Antibody substitutions at a helical surface of MerP

The surface covered by this antibody Fv consisted of two helices and their neighbouring loops, with histidines and cysteines toward one side and a spread of acidic residues across the rest. It belonged to MerP, the mercury-binding protein of a MerTP family permease from Actinomycetota.

The target sequence: MSEFTADGTDRTTTLKISGLTCEHCVAHVTEELEALPGVKNVSVILNKGGQSVATVVSDVVVDDAALAAAVDEAGDYVLDAVERDAV

The starting VH and VL sequences: VH: QVQLVQSGAEVKKPGSSVKVSCKASGGNFDSDAISWVRQAPGQGLEYLGYIIAYSGYANYNEKFKGRVTITADKSTSTAYMELSSLRSEDTAVYYCARAKAGQGSNPFMLKVWGQGTMVTVSS VL: DVVMTQSPLSLPVTLGQPASISCRSSQSLVSSNGKTFLNWFQQRPGQSPRRLIYKVSYRTSGVPDRFSGSGSGTDFTLKISRVEAEDVGVYYCMQGTHEPPTFGQGTKLEIK

Co-folded model of the target and the binder:
């Protein structure tokens, strides 16, 4: 019975993002990604002049369009890549 | 999620001043730009000015320069707008609105709005 | 100041029909970095403004996809593909490219 179980296992999605230059950029990206449904944690490693890395922990799959929209809302940044279930 | 909560309605006499507060919750206030916009009864929207919370830099619509002062208190995540030498035509709802501040951001994007504060100026 | 001119100023619409609101600026809204900071706001009766569209055509999170924005330079359009009862209110365009930011006069949308 009740064979449906939300796995309860968190998913890790890694985003590569161009255009972040400062702590305020990091704050903007963090805020928008944290607002996505099912997102539990976001951390961002800033890499000025290259691709910064955002790690998104969620209990659902967050689709590419939602991730791209969140990054675009955060500022003049570019979502370069999405890697799902990365370590 | 980010919310802006403003202080309550005010009734003022001509020649006095009013100071409206705008408290932010959620998000990171230090990375915010807070704008002030007003709307006279039955009229459109009019921009007053903004402040960048992390620096305290404020800039004003020239129409109101000399009468408007915008400040921020980072320790309470609160922005303030003070309008002096009030006249009856200053009767309006005053809104605060939030955008992102910093490099790569435009402070006029006004995504999140407060509930508004009615200021009535009457003899 | 950049003048933002909306038309029509009053827009009665039948439920389920499309609506279109025009906004024209007195100067180009293309900034030096190529971005166009033209926003659309909805103000329902008795409520604060709500941002619908930013940068001409991007929908704010939570805004239904029946709302769309388009345009360039000095001419911009907000479209509602199928008007619903909850869409009643006043719609404002706003430019954020030039200081001070300026709003259009508003377009009052009513169900007829």
């Amino acid at each position: 019975m009740s064979e449906f179980t939300a796995d309860g296992t968190d998913r890790t999605t890694t985003l590569k993002i161009s255009g972040l230059t400062c702590e305020h950029c990091v704050a903007h990206v963090t805020e928008e990604l944290e607002a996505l449904p099912g997102v539990k944690n976001v951390s961002v490693i800033l890499n000025k002049g290259g691709q910064s890395v955002a790690t998104v922990v969620s209990d659902v799959v967050v689709d590419d369009a939602a991730l791209a929209a969140a990054v675009d809302e955060a500022g003049d940044y570019v979502l370069d890549a999405v890697e799902r279930d990365a370590v | 999620q980010v919310q802006l909560v403003q202080s309550g309605a005010e009734v003022k006499k001509p020649g006095s001043s009013v100071k409206v507060s705008c408290k932010a919750s959620g998000g990171n206030f230090d990375s915010d730009a807070i704008s002030w916009v007003r709307q006279a009864p039955g009229q459109g929207l009019e921009y007053l000015g903004y402040i960048i919370a992390y620096s305290g830099y404020a800039n004003y619509n020239e129409k109101f320069k000399g009468r408007v002062t915008i400040t921020a208190d980072k320790s309470t995540s609160t922005a303030y707008m003070e309008l002096s030498s009030l006249r009856s035509e200053d009767t309006a709802v005053y809104y605060c609105a939030r955008a992102k501040a910093g490099q790569g951001s435009n402070p006029f994007m006004l995504k999140v709005w407060g509930q508004g504060t009615m200021v009535t100026v009457s003899s | 100041d950049v003048v933002m001119t909306q038309s029509p100023l009053s827009l009665p619409v039948t439920l389920g029909q499309p609506a279109s609101i025009s906004c024209r600026s007195s100067q180009s809204l293309v900034s030096s970095n190529g971005k166009t900071f033209l926003n659309w706001f909805q103000q329902r009766p008795g409520q604060s403004p709500r941002r619908l569209i930013y940068k001409v055509s991007y929908r704010t999170s939570g805004v239904p996809d029946r709302f769309s924005g388009s345009g360039s330079g000095t001419d911009f359009t907000l479209k509602i593909s199928r008007v619903e009862a909850e869409d009643v209110g006043v719609y404002y365009c706003m430019q954020g490219t030039h200081e001070p930011p300026t709003f259009g006069q508003g377009t009052k949308l009513e169900i007829k």

Every structure and binding effect described here was predicted by computation rather than measured. Numbering runs sequentially along each chain; binder residues are marked VH or VL, and unmarked residues are the target's.

At the start, VH lay along the helix bearing H24, H28, E31 and E32, while VL faced D72 and E73 on the other helix. Each trial made a substitution in the best design so far, which we will call the reference.

1. VH G104P, applied to the starting design, yielded a looser predicted binder. This CDR-H3 glycine had made a backbone-to-backbone hydrogen bond with D76. The variant could not be placed with confidence, but proline lacks an amide hydrogen and restricts the backbone, and either property could have disturbed that bond.

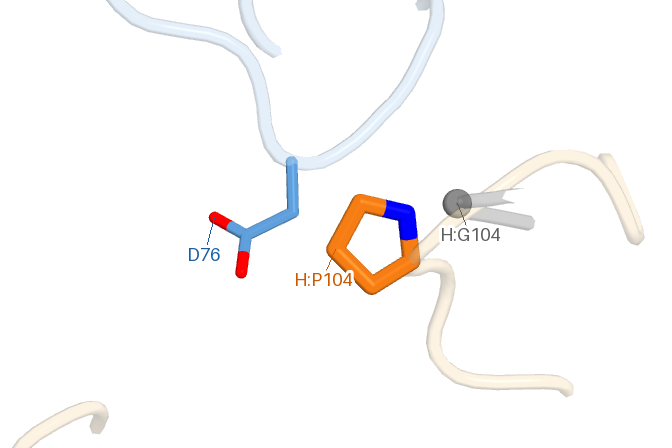
VH G104P beside target D76, with the old residue gray, the new one orange and target residues blue, as in all close-ups. Throughout, dashed lines are the polar contacts of just the one model drawn; the discussion ignores those that don't recur across predictions.

2. With VL Y54W introduced, predicted binding held about steady. The framework tyrosine had hydrogen-bonded to D72 and rested against E73; tryptophan lay against both and hydrogen-bonded to E73. One aromatic hydrogen-bond donor apparently stood in for another, and the reference kept its tyrosine.

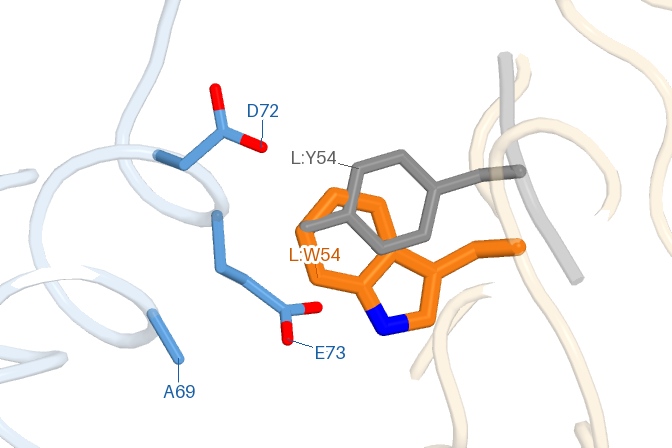
VL Y54W with target A69, D72 and E73.

3. Next to the reference, the VH S105F variant was predicted to bind worse. The CDR-H3 serine had hydrogen-bonded to H28, and no reliable arrangement emerged for its replacement. Phenylalanine removed the hydroxyl and added a large ring, so a lost bond, crowding or both may have been responsible.

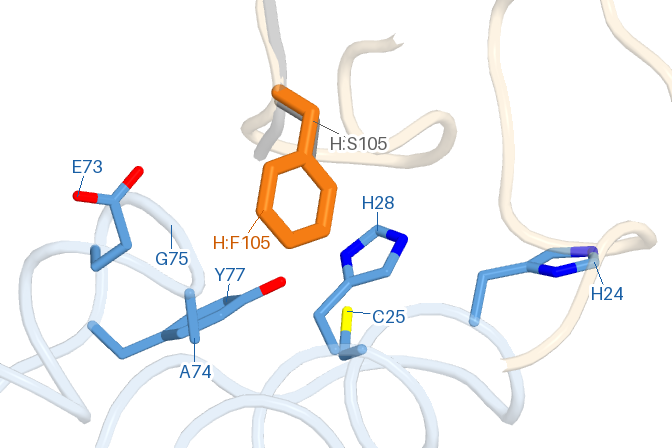
VH S105F laid onto the reference's pose, among target residues including H24, H28, A74 and Y77.

4. Adding VH R98S made computed binding far weaker. The arginine, at the base of CDR-H3, had formed a salt bridge with E31. The variant's contacts were uncertain, but a short, neutral serine could not supply that charge pairing, which suggested that the bridge was an important anchor.

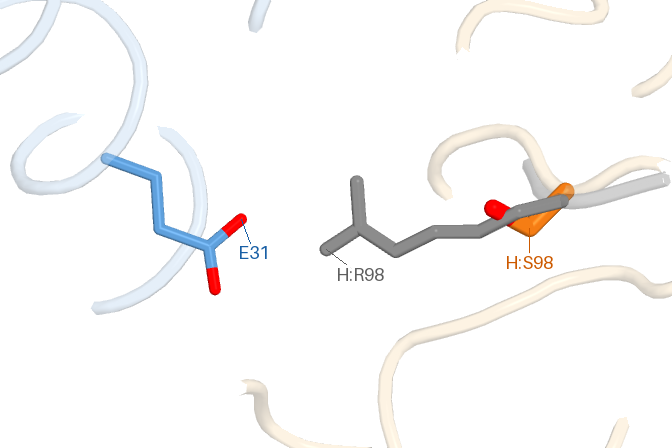
VH R98S shown with target E31.

5. The effect of VH S31T was to reduce predicted binding. In CDR-H1, serine had nestled against H24 and hydrogen-bonded to it, with a backbone hydrogen bond to H28 as well. Threonine kept the hydroxyl, so perhaps its extra methyl group did not fit, although the model was too uncertain to show this.

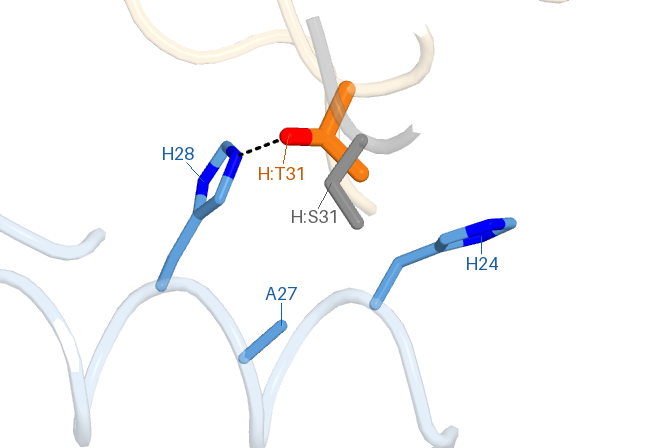
VH S31T with target H24, A27 and H28.

6. VH K100R amounted to a downgrade in predicted binding. This CDR-H3 lysine had lain against H28, E32 and A74 while forming salt bridges with E31 and E32. Arginine preserved the charge but gave no dependable structure. The site plausibly suited a slender lysine better than a broad guanidinium group.

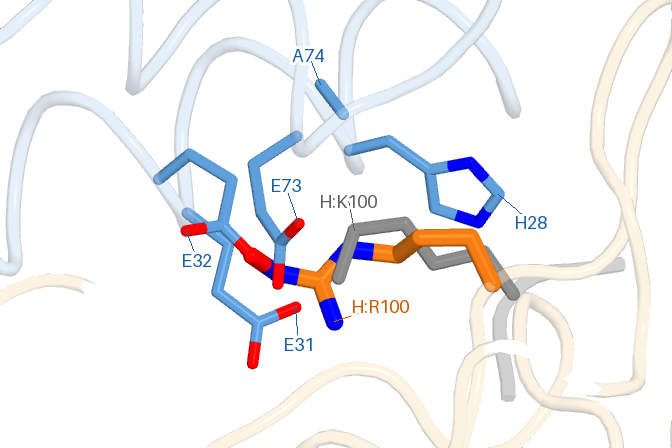
VH K100R among target H28, E31, E32, E73 and A74.

7. VL Y54L yielded a binder expected to hold the target more loosely. Leucine could not reproduce the tyrosine's hydrogen bond to D72, and whether it still covered E73 was unresolved. Since tryptophan had been tolerated, the position seemed to favor an aromatic ring, a hydrogen-bond donor, or both.

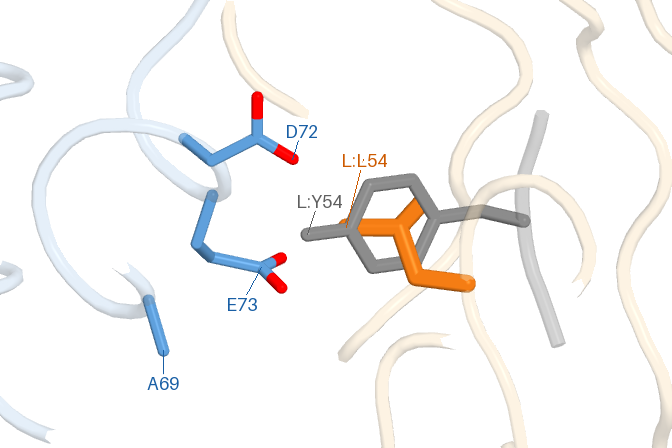
VL Y54L with target A69, D72 and E73.

8. When VH Y54Q was introduced, we saw looser binding in the prediction. This tyrosine, in CDR-H2, had leaned on H24. Glutamine's placement remained unclear, but a flexible amide was probably a poor replacement for a flat ring against the histidine.

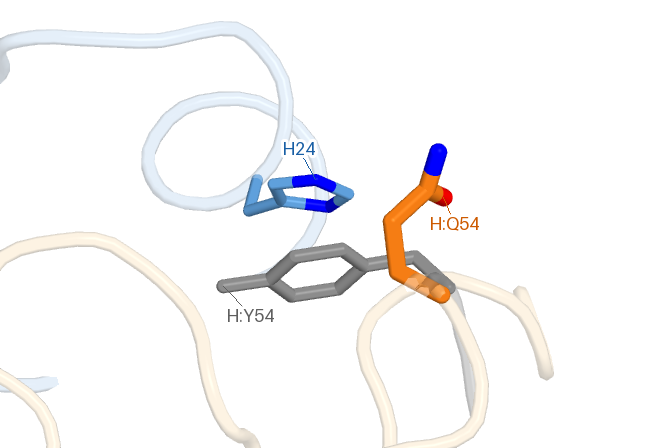
VH Y54Q laid onto the reference's pose, beside target H24.

9. Compared with the reference, the VL K35R variant was predicted to bind about equally well. The CDR-L1 lysine had only grazed D76, whereas arginine pressed against it and formed a salt bridge. The contacts did not explain why this brought no clear gain. The starting design remained the reference.

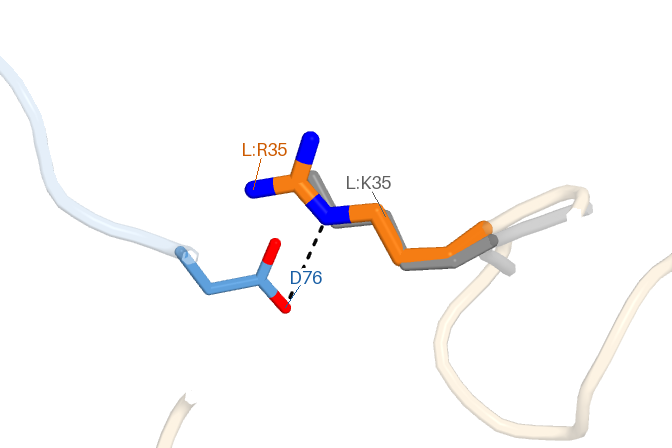
VL K35R shown with target D76.

10. Adding VH Q103P made modelled binding tighter. Glutamine had touched and hydrogen-bonded to T21; proline gave that up and settled against C22 in the same target loop. Its ring may have offered a suitable nonpolar contact while stiffening CDR-H3, outweighing the lost bond. This variant became the reference.

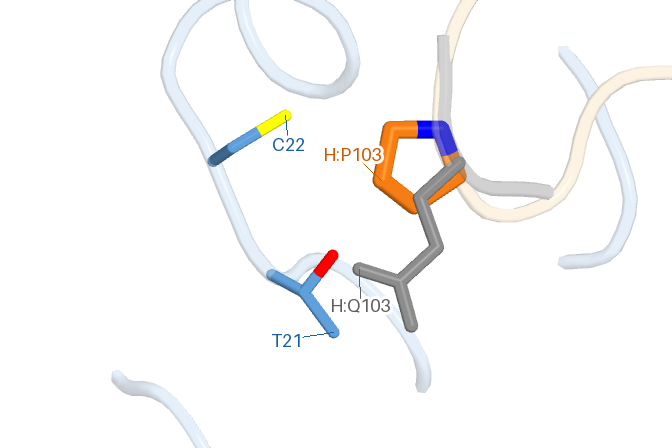
VH Q103P with target T21 and C22.

11. The effect of VL Y58R was to improve predicted binding. The CDR-L2 tyrosine had simply rested on D72, while arginine kept that contact and added a salt bridge. Nearby, VL K55 gained a hydrogen bond to the D72 backbone. Matching the carboxylate with a positive charge probably helped, and the substitution was carried forward alongside VH Q103P.

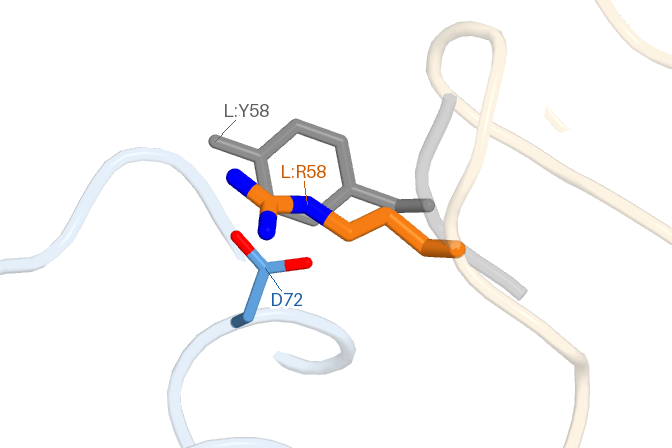
VL Y58R shown with target D72.

12. VH G104T came out as a downgrade to computed binding. Glycine's backbone hydrogen bond with D76 disappeared, and threonine made only glancing contact with C25, D76 and Y77. Its branched side chain may have kept the two backbones from meeting.

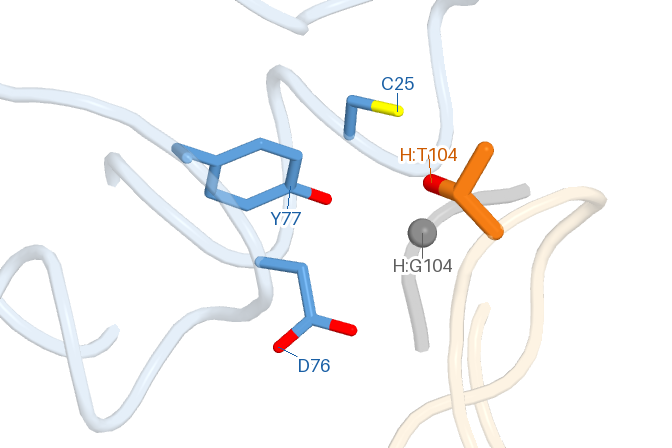
VH G104T with target C25, D76 and Y77.

13. VH A101M, applied to the reference, yielded a much looser predicted binder. The CDR-H3 alanine had engaged H28 through a backbone hydrogen bond. No trustworthy placement was found for the variant, but such a close approach may have left too little room for methionine.

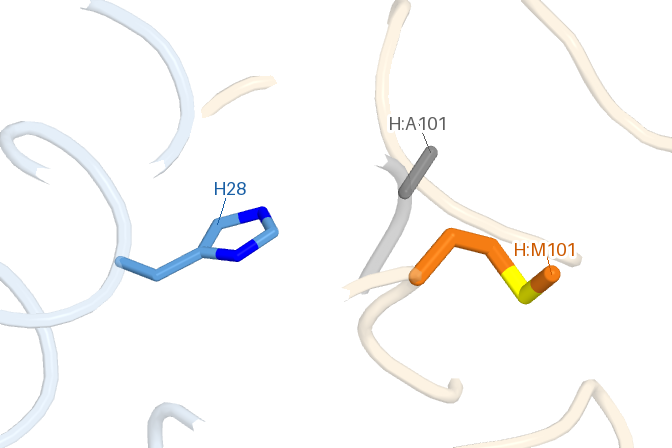
VH A101M shown with target H28.

14. With VH A101R introduced instead, predicted binding was again much looser. The same backbone bond to H28 was at stake, and the new contacts were again undetermined. That both a nonpolar and a charged long side chain fared so poorly pointed to size as the problem, however acidic the target was.

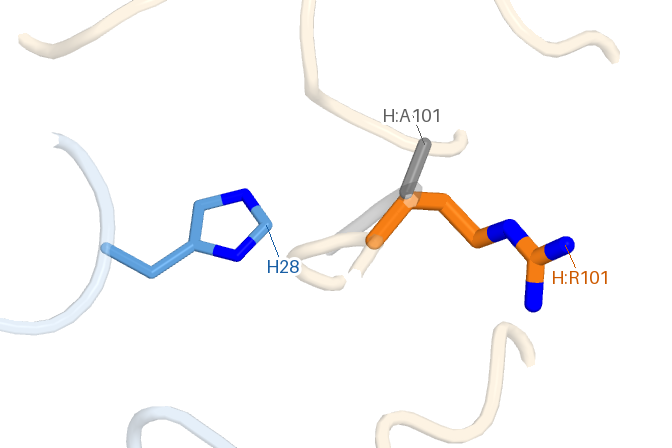
VH A101R shown with target H28.

15. Next to the reference, the VH G104D variant was expected to bind worse. Aspartate hydrogen-bonded to T21 and lay against Y77, but the backbone bond with D76 was lost. Repulsion from D76 may have contributed, although the proline and threonine results suggested a broader need for glycine's small size or backbone freedom.

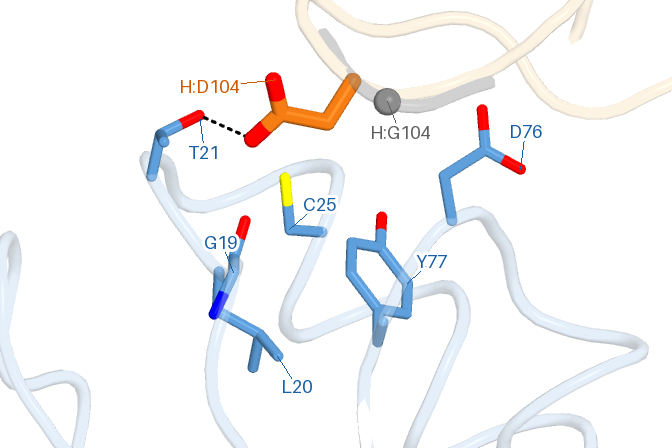
VH G104D among target residues including T21, C25, D76 and Y77.

16. Adding VH P103A made predicted binding weaker. Where proline had sat against C22, alanine merely brushed T21, C25 and Y77. This supported the idea that the ring contributed something of its own, through contact or rigidity, and the reference kept proline.

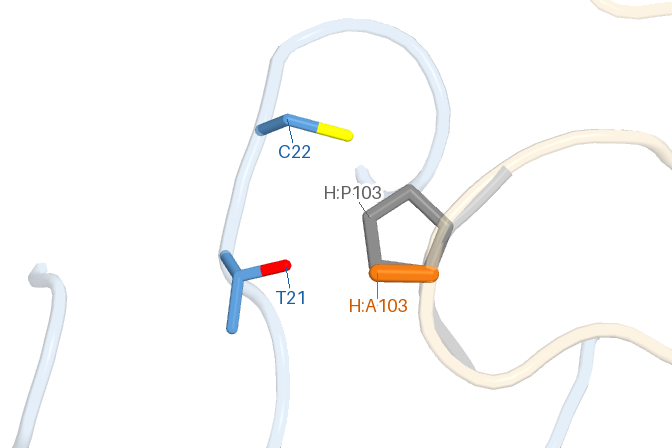
VH P103A with target T21 and C22.

17. The effect of VL F37Y was to improve computed binding. The CDR-L1 phenylalanine had scarcely reached D76; tyrosine made firm contact and hydrogen-bonded to it. The added hydroxyl apparently gave the aspartate a polar partner while preserving the ring, and this variant became the reference.

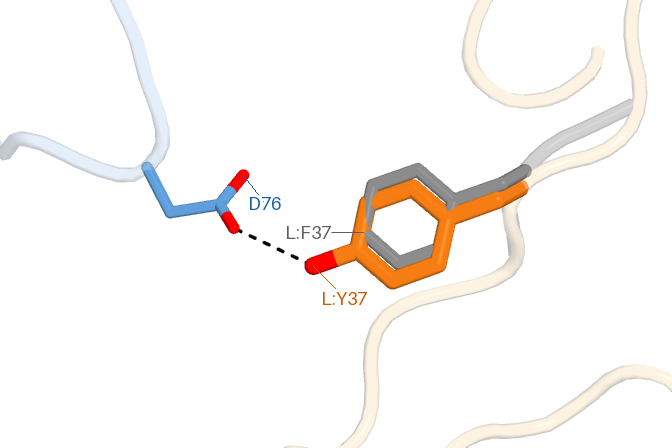
VL F37Y shown with target D76.

The best design overall therefore carried VH Q103P and VL F37Y/Y58R.

Its sequences: VH: QVQLVQSGAEVKKPGSSVKVSCKASGGNFDSDAISWVRQAPGQGLEYLGYIIAYSGYANYNEKFKGRVTITADKSTSTAYMELSSLRSEDTAVYYCARAKAGPGSNPFMLKVWGQGTMVTVSS VL: DVVMTQSPLSLPVTLGQPASISCRSSQSLVSSNGKTYLNWFQQRPGQSPRRLIYKVSRRTSGVPDRFSGSGSGTDFTLKISRVEAEDVGVYYCMQGTHEPPTFGQGTKLEIK

It was predicted to bind far better than the start, with moderate confidence in the modelled interface. In that model, D76 also formed salt bridges with VL K35 and VL K55, and E73 gained one with VH K111, although all three lysines had been present from the outset.

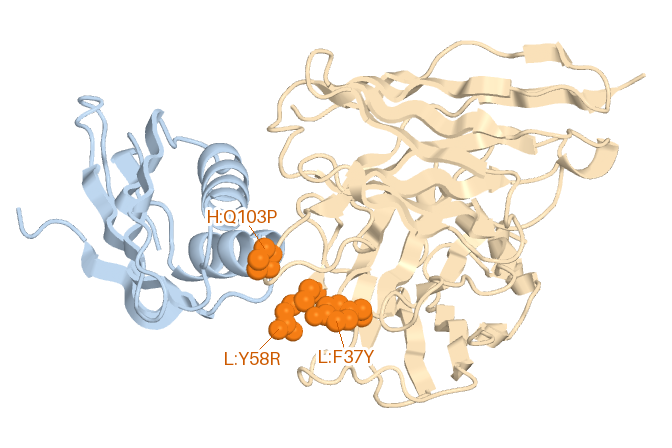
The whole final complex, with the target pale blue, the binder pale orange and the side chains of VH Q103P and VL F37Y/Y58R as orange spheres.

So what did this target want from a binder? The predictions favored positive side chains placed directly against its acids: VH R98 at E31, VH K100 between E31 and E32, and VL R58 at D72. VH K111, VL R51 and VL K55 made further salt bridges but were never varied. Aromatic hydrogen-bond donors also suited the acidic surface, with tyrosine at VL 37 for D76, and tyrosine or tryptophan at VL 54 for D72 and E73.

Around the histidines and loops, the predictions favored a close fit: serine at VH 31 and VH 105, alanine at VH 101, tyrosine at VH 54 against H24, proline at VH 103 against C22, and glycine at VH 104 to meet the D76 backbone.

They argued most strongly against removing VH R98 or putting a long side chain at VH 101, and also against replacing VH G104 or adding bulk near H28. Even the conservative VH S31T and VH K100R lowered predicted binding, so keeping a hydroxyl or a charge was not enough when the shape changed.